The target is a four-helix bundle copper-binding protein from Bacillaceae.

Target sequence: MAIERDKNIIELCISCKDMCADWLEEHNIKSPLQASNDCEKLMLECYDICSYTITALQRETPFAKEICQLCELICESCGNECTSSDSTQTQKCADLCYEVAESCRIRLF

Starting binder sequence: MRALLPYLMRRVRRAIAAEPEETDEVRWNRNLLSAMESLEPRDEWIVNKVETHRAGERGEPPPQ

Co-folded model of the target and the binder:
Amino acid sequence: MAIERDKNIIELCISCKDMCADWLEEHNIKSPLQASNDCEKLMLECYDICSYTITALQRETPFAKEICQLCELICESCGNECTSSDSTQTQKCADLCYEVAESCRIRLF
Amino acid sequence: MRALLPYLMRRVRRAIAAEPEETDEVRWNRNLLSAMESLEPRDEWIVNKVETHRAGERGEPPPQ
């Protein structure tokens, strides 16, 4: 059931995108030039790829598989870089990024 | 993953070139291509971060 699996991915990506946006606003990061460490850089990348993954799946683009592959890698990297934070907000973002990556991995099989 | 992004970008470029009119799909594909072009310089860095972490979880030395 590709459509139902994709609904779950879409929901997770929406949540992740929104949580990344809140995190970036709290840290006053609006561009790559403002990101000073790897977690901040990957939070921006995760926000962007989640945004593209949502619309790619909703549009049923012929590129959806490849976009999900990118999303999986970027979100896993973001989780990895951010998961050791002392901040509860940052850890929640990292956890959600891992959920997105896992959902993308399942779709690819 | 080193072939994934160039492959995706090539396919997206082809899809854009195949449609002479500025449809909604062409606009979306053009935005996607722009995003992927911006990501391309960081692709290896992102992949290396993932591989290093996976190796560490297994107690293996990082890949080169």

The structures and binding effects described here, however plausible, are computed rather than measured.

Can you tell whether editing the starting binder with L4→N + L5→Y + E25→R damages its interface with the target?

Yes, predicted binding suffers badly. In the binder's first helix, L4 rests against target E66, Q69 and L70, and binder L5 also meets that leucine. Binder E25, in the second helix, only grazes target R59 and P62. The variant cannot be placed reliably on the target. Trading two leucines for a polar amide and a bulky ring may spoil the cover over target L70, but the three edits cannot be judged separately. The starting design remains the running best.

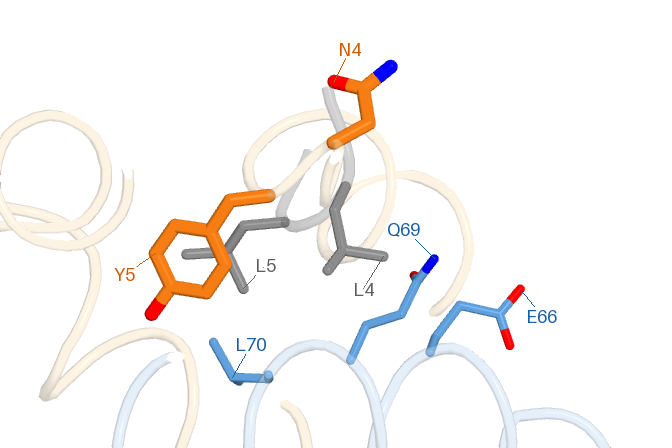
Binder edits L4→N + L5→Y, with old side chains in gray, new ones in orange, and target E66, Q69 and L70 in blue. In every panel, a dashed line is a polar contact in that particular model; only those that persist from model to model count as bonds in the text.

Where does the A35→L + W45→V variant land relative to the running best?

Far below it in predicted binding. Both positions lie in the binder's second helix, where A35 touches target Y52 and W45 lies against target D38 and L42. No dependable bound arrangement emerges for the variant. Valine probably cannot cover the surface that tryptophan's broad ring does, while leucine may fit poorly beside the target's tyrosine. Either could be responsible, and neither edit is kept.

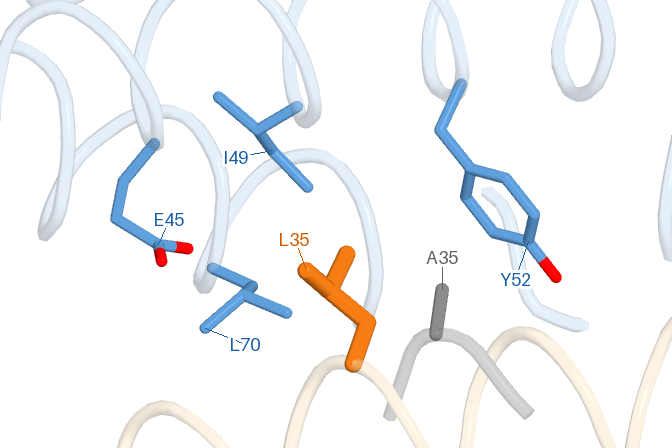
Binder edit A35→L, with target E45, I49, Y52 and L70.

Does L8→H + L32→M + R54→N raise, lower or preserve binding to the target?

It lowers predicted binding sharply. Before the step, binder L8 sits against target F63 and E66, binder L32 meets target Y52 and I67, and binder R54 forms salt bridges with target E72 and E76, though it is also near the like charge of target R105. The new contacts are uncertain. Histidine is more polar than leucine, methionine is more flexible, and asparagine has no charge for a salt bridge, so each edit could carry a cost. All three are dropped.

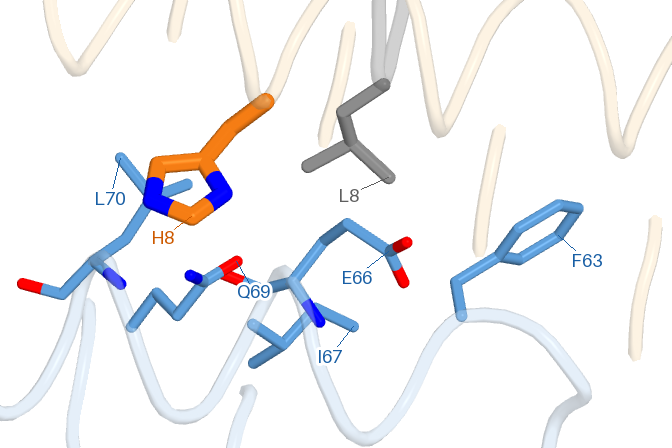
Binder edit L8→H, with the variant laid onto the earlier design's pose beside target F63, E66, I67, Q69 and L70.

Would R14→E + D24→E tighten or loosen the grip on the target?

Loosen it, according to the prediction. Binder R14, in the first helix, has no lasting contact with the target, and binder D24, in the second, only brushes target R59. The variant has no trustworthy placement, and such sparse starting contacts do not explain the loss. Reversing a positive charge might be unfavorable near this acidic site or might unsettle the binder's own fold. The running best is unchanged.

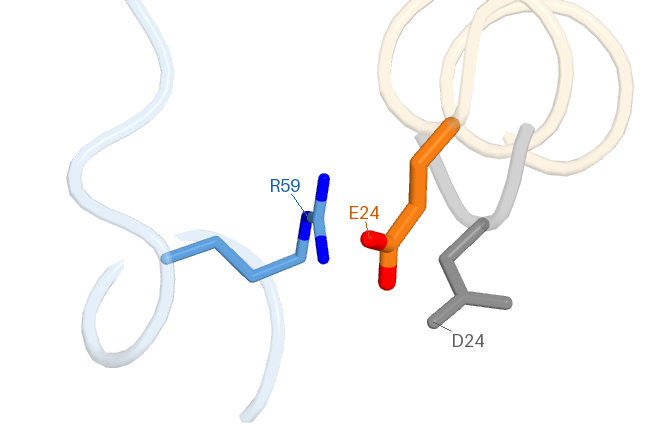
Binder edit D24→E, with target R59.

Does L4→V disrupt the binder's association with the target?

No, association is predicted to improve. Valine at this first-helix position touches target E66, Q69 and L70, just as leucine does. It is still hydrophobic, but it is shorter and branches closer to the backbone, so it may settle more easily against the same patch. That is only an inference, since the unchanged partners do not account for the gain. The design with V4 becomes the running best.

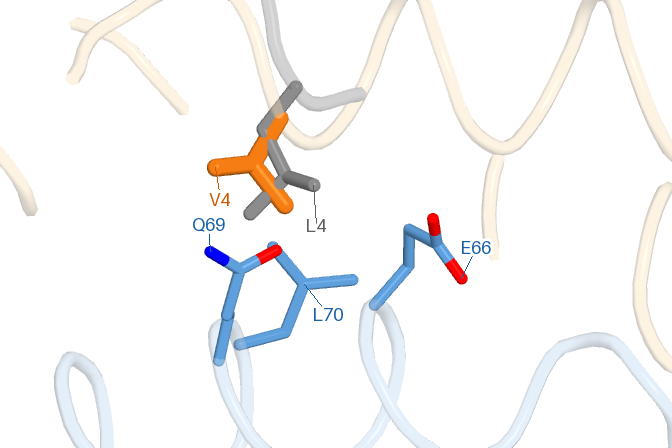
Binder edit L4→V, with target E66, Q69 and L70.

Can you tell whether R11→L + V12→W + M36→Y damages the interface?

Yes, binding is expected to suffer greatly. Binder R11 reaches from the first helix to hydrogen-bond with the backbone of target P62, lean on target F63 and form a salt bridge with target E66. Binder V12 also touches that phenylalanine, while binder M36 just skims target I49 and L70. How the variant would sit is unresolved. Leucine can make neither of arginine's polar interactions, and the two large rings may crowd their surroundings. None of the edits is carried forward.

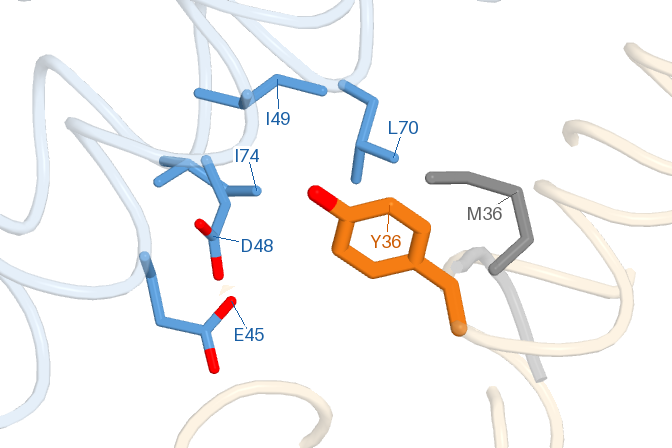
Binder edit M36→Y, with target E45, D48, I49, L70 and I74.

Where does L39→R + R42→K land relative to the running best?

Far below it, as modelled. In the binder's second helix, L39 lies against target I74 and R42 pairs with the negative charge of target E45. The variant finds no convincing position on the target. Lysine preserves the charge at binder position 42, though with less reach, whereas arginine at 39 brings a charge to a hydrophobic contact. The latter looks more harmful on chemical grounds, but this step does not isolate it. Both edits are discarded.

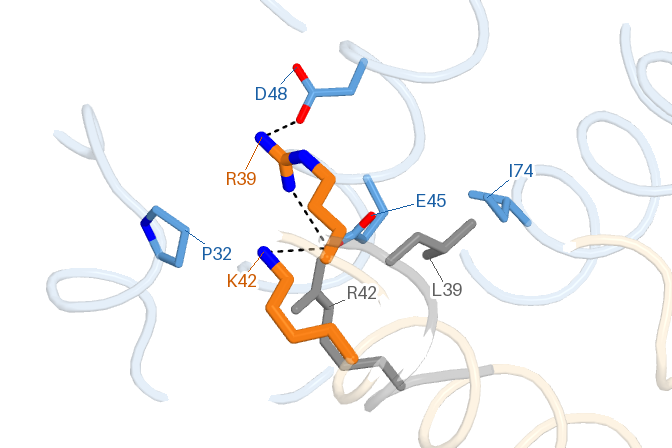
Binder edits L39→R + R42→K, with target P32, E45, D48 and I74.

Does V4→L + R11→L raise, lower or preserve binding?

It lowers computed binding by a wide margin. The first edit undoes the earlier favorable change beside target E66, Q69 and L70. The second removes the charged group that engages target E66 and the backbone of target P62. With no reliable structure for this complex, the new contacts cannot be read, and both edits may contribute. The running best keeps V4 and R11.

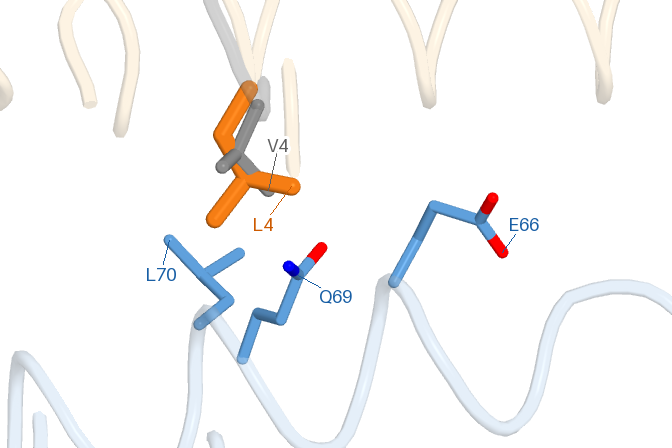
Binder edit V4→L, with target E66, Q69 and L70.

Would R11→L alone tighten or loosen the grip on the target?

Loosen it, and greatly, in the prediction. Binder L11 still nestles against target F63 and E66, but the salt bridge to that glutamate and the hydrogen bond to the backbone of target P62 are gone. New packing appears elsewhere: binder L8 meets target I67, binder A15 meets target F63, and binder M36 meets target L70. These additions do not make up for the loss, which suggests that polar interactions at binder position 11 matter more than extra hydrophobic contact. The arginine stays for the next step.

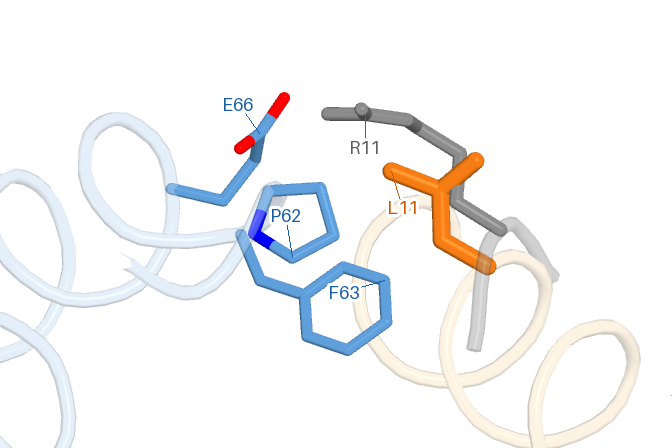
Binder edit R11→L, with target P62, F63 and E66.

Can you tell whether L8→K damages the interface?

Yes, modelled binding suffers severely. Binder L8 presses against target F63 and E66 from the first helix. Lysine might seem a good partner for the glutamate, but the variant yields no credible bound structure to support such a pairing. A likely reading is that this spot, next to an aromatic ring, suits leucine's branched hydrocarbon better than a long, flexible chain with a charged tip. The edit is dropped.

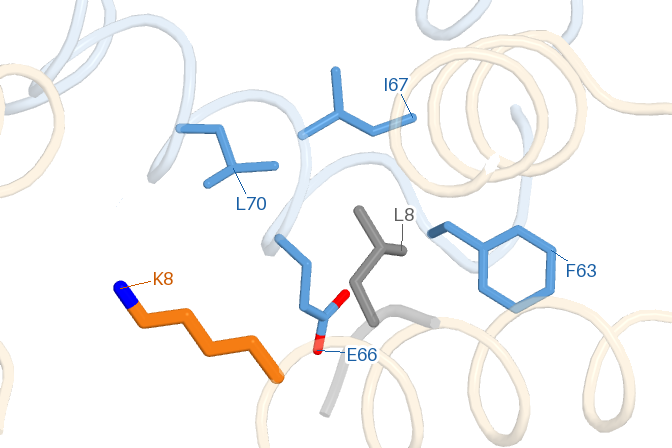
Binder edit L8→K, with the variant laid onto the earlier design's pose beside target F63, E66, I67 and L70.

Where does A35→L + I46→T land relative to the running best?

Far below it, by prediction. Binder A35 touches target Y52, and binder I46, farther along the second helix, touches target I74. The variant's contacts cannot be assigned. Threonine keeps isoleucine's branching but is smaller and puts a hydroxyl at a hydrophobic contact. A35→L has now appeared in two poor variants, each time with another plausible culprit, so its own effect remains unknown. Neither edit is retained.

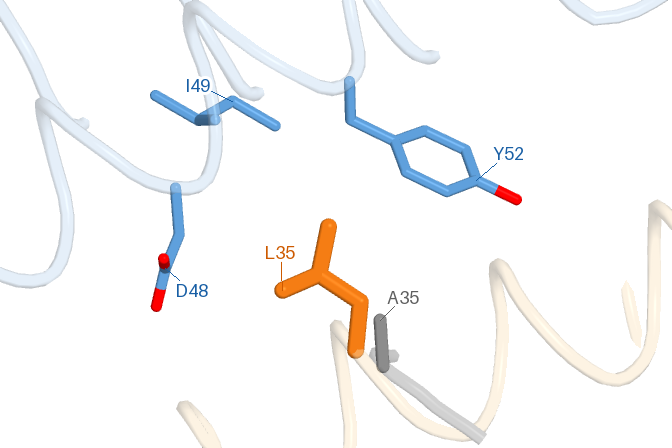
Binder edit A35→L, with target D48, I49 and Y52.

Does L8→M raise, lower or preserve binding to the target?

It lowers expected binding steeply. Methionine is hydrophobic and close to leucine in size, yet the leucine's contacts with target F63 and E66 give way to a complex with no well-defined arrangement. Since lysine also fares badly here, charge cannot be the whole explanation. Both replacements are unbranched and flexible, which suggests that leucine's shape matters. The running best keeps L8.

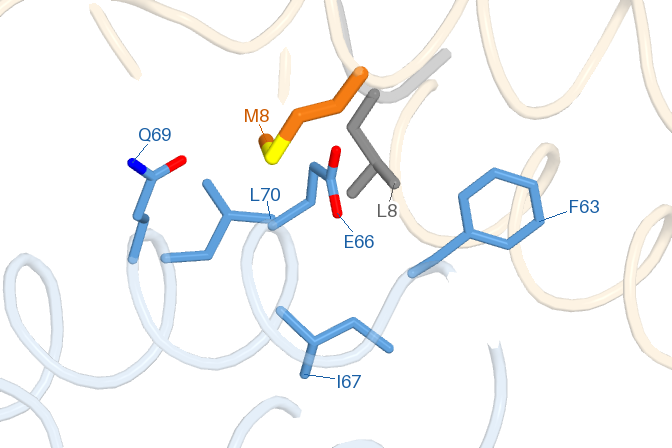
Binder edit L8→M, with target F63, E66, I67, Q69 and L70.

Would M36→F tighten or loosen the grip on the target?

It is predicted to loosen it a great deal. Binder M36, in the second helix, makes only glancing contact with target I49 and L70. Phenylalanine settles against target L70, and binder L8 gains contact with that residue too. However, binder V4 loses its contact with target E66, and binder N31 loses its backbone hydrogen bond to target Y52. The rigid ring may gain local packing by nudging other parts of the interface out of place. The methionine is kept.

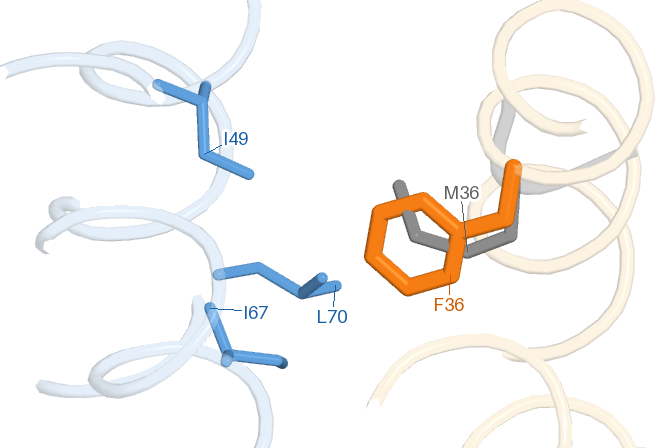
Binder edit M36→F, with target I49, I67 and L70.

Does A15→R + E25→I + N29→F disrupt the binder's association with the target?

Yes, modelled association is strongly disrupted. Binder A15 and N29, one on each helix, both lightly touch F63 in a target loop. In the running best, binder E25 forms a salt bridge with target R59. The variant's placement is too uncertain to interpret, but isoleucine cannot keep that bridge, and two larger side chains could crowd the loop. The step does not separate these possibilities, and all three edits are set aside.

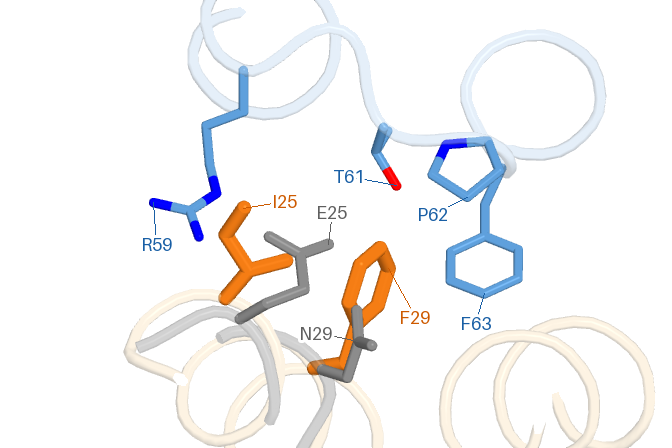
Binder edits E25→I + N29→F, with the variant laid onto the earlier design's pose beside target R59, T61, P62 and F63.

Does M1→K + A35→Y disrupt association with the target?

No, predicted association is promoted. Where binder A35 reaches only target Y52, tyrosine spans target D48, I49 and Y52, and binder W45 gains a contact with target K41. At the binder's tip, M1 scarcely meets target L73, and its lysine replacement has no stable partner. The tyrosine is the more likely source of the gain, since a ring with a polar end suits a patch mixing hydrophobic and acidic residues, though neither edit is tested alone. Both join V4 in the new running best.

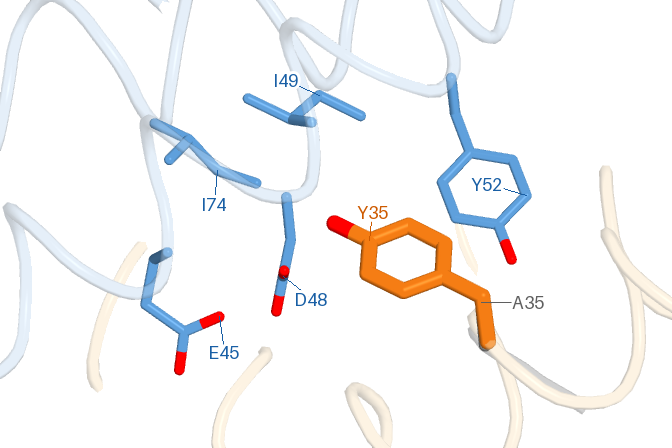
Binder edit A35→Y, with target E45, D48, I49, Y52 and I74.

Can you tell whether V4→I + L8→E + Y35→F damages the interface?

Yes, computed binding suffers heavily. Isoleucine enlarges the binder side chain facing target E66, Q69 and L70, and phenylalanine removes the hydroxyl from the ring facing target D48, I49 and Y52. Glutamate at binder position 8 replaces leucine's packing against target F63 and E66 with a charge that the latter could repel. No clear binding geometry results. The earlier single edits make L8→E the leading suspect, without clearing the other two. The running best stands.

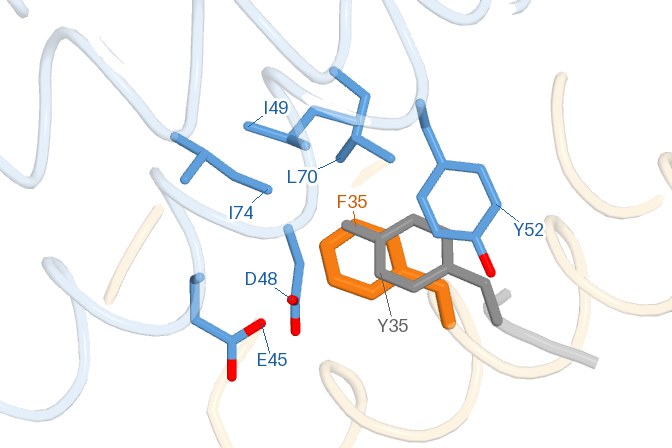
Binder edit Y35→F, with target E45, D48, I49, Y52, L70 and I74.

Where does L8→M + E25→N + R42→P land relative to the running best?

Far below it in the prediction. L8→M, beside target F63 and E66, has already fared poorly on its own. The other edits remove the charges behind the salt bridges from binder E25 to target R59 and from binder R42 to target E45. Proline also lacks a backbone amide hydrogen and may distort the binder's second helix. The variant cannot be positioned with any certainty, the costs cannot be apportioned, and nothing is carried forward.

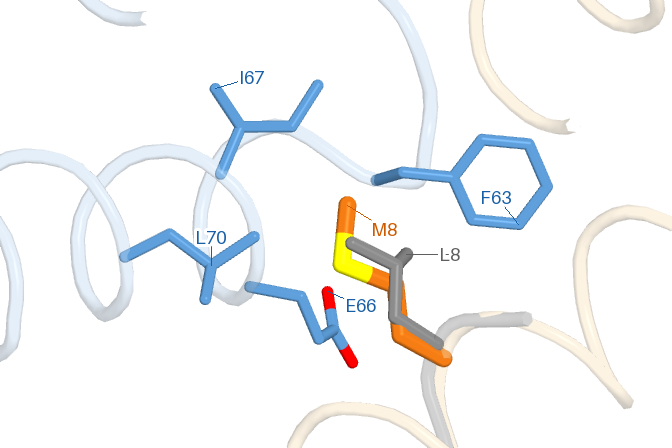
Binder edit L8→M, with target F63, E66, I67 and L70.

Does V4→L + R11→K + G56→A raise, lower or preserve binding to the target?

It raises predicted binding. Binder K11 lacks arginine's hydrogen bond to the backbone of target P62, but lies against target F63 and E66 and keeps the salt bridge to that glutamate. Set beside R11→L, this suggests that positive charge is the important feature. Binder L4 touches the same target residues as valine. Binder A56 has no steady partner on the target, though alanine may stabilize the second helix better than glycine. Elsewhere, binder A15 gains packing with target F63, and target L70 gains binder L39 while losing binder L5. No single edit can take the credit, and all three are kept.

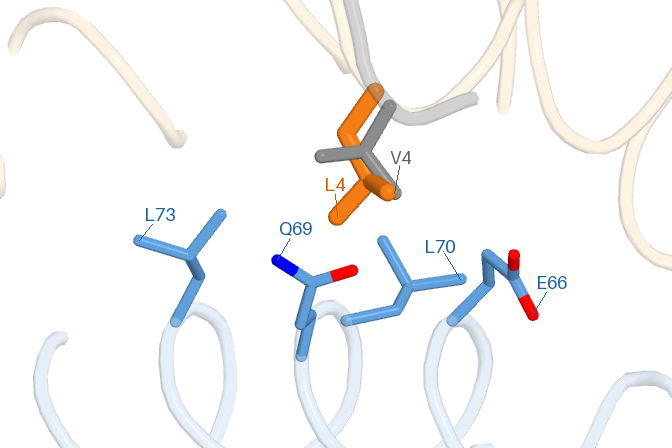
Binder edit V4→L, with target E66, Q69, L70 and L73.

This design is the best overall and is predicted to bind far better than the start. It carries M1→K + R11→K + A35→Y + G56→A, with position 4 back at its original leucine.

Final binder sequence: KRALLPYLMRKVRRAIAAEPEETDEVRWNRNLLSYMESLEPRDEWIVNKVETHRAAERGEPPPQ

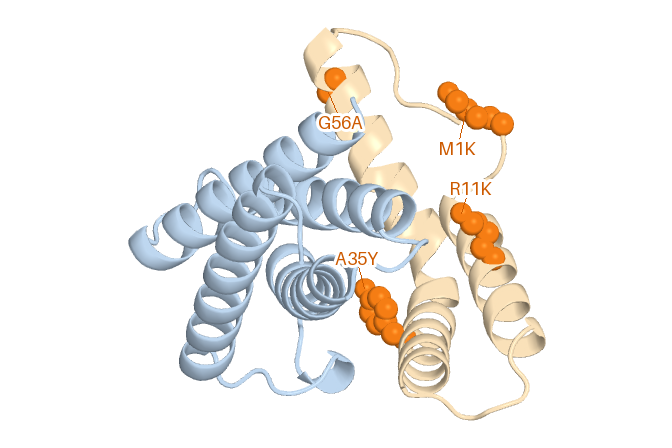
The whole final complex, with the target in pale blue, the binder in pale orange, and side chains that differ from the start as orange spheres.

On the binder's first helix, the predictions favor leucine at position 8 and a positive side chain at 11, both facing target F63 and E66. These have the clearest support from single edits: even methionine fares poorly at 8, and leucine cannot stand in for arginine or lysine at 11. Binder position 4 accepts valine or leucine, with valine ahead in the only direct comparison.

On the second helix, the favored design has tyrosine at 35 across target D48, I49 and Y52, and methionine rather than an aromatic ring at 36. Binder L32, L39, I46 and V50 cover the hydrophobic stretch of target I67, L70, L73 and I74. Binder W28 packs around target T55 and hydrogen-bonds to it, while binder W45 covers target D38, K41 and L42. Complementary charges surround this packing: binder E25 with target R59, binder R42 with target E45, binder K49 with target D38 and E81, and binder R54 with target E72 and E76. Apart from position 36, these residues are edited only in combination or not at all, so their individual importance is less certain.

Overall, the predictions favor well-fitted hydrophobic side chains bordered by mostly positive charges. They argue against giving up salt bridges, putting polar groups into hydrophobic contacts, and adding bulk that gains a local contact at the expense of its neighbors.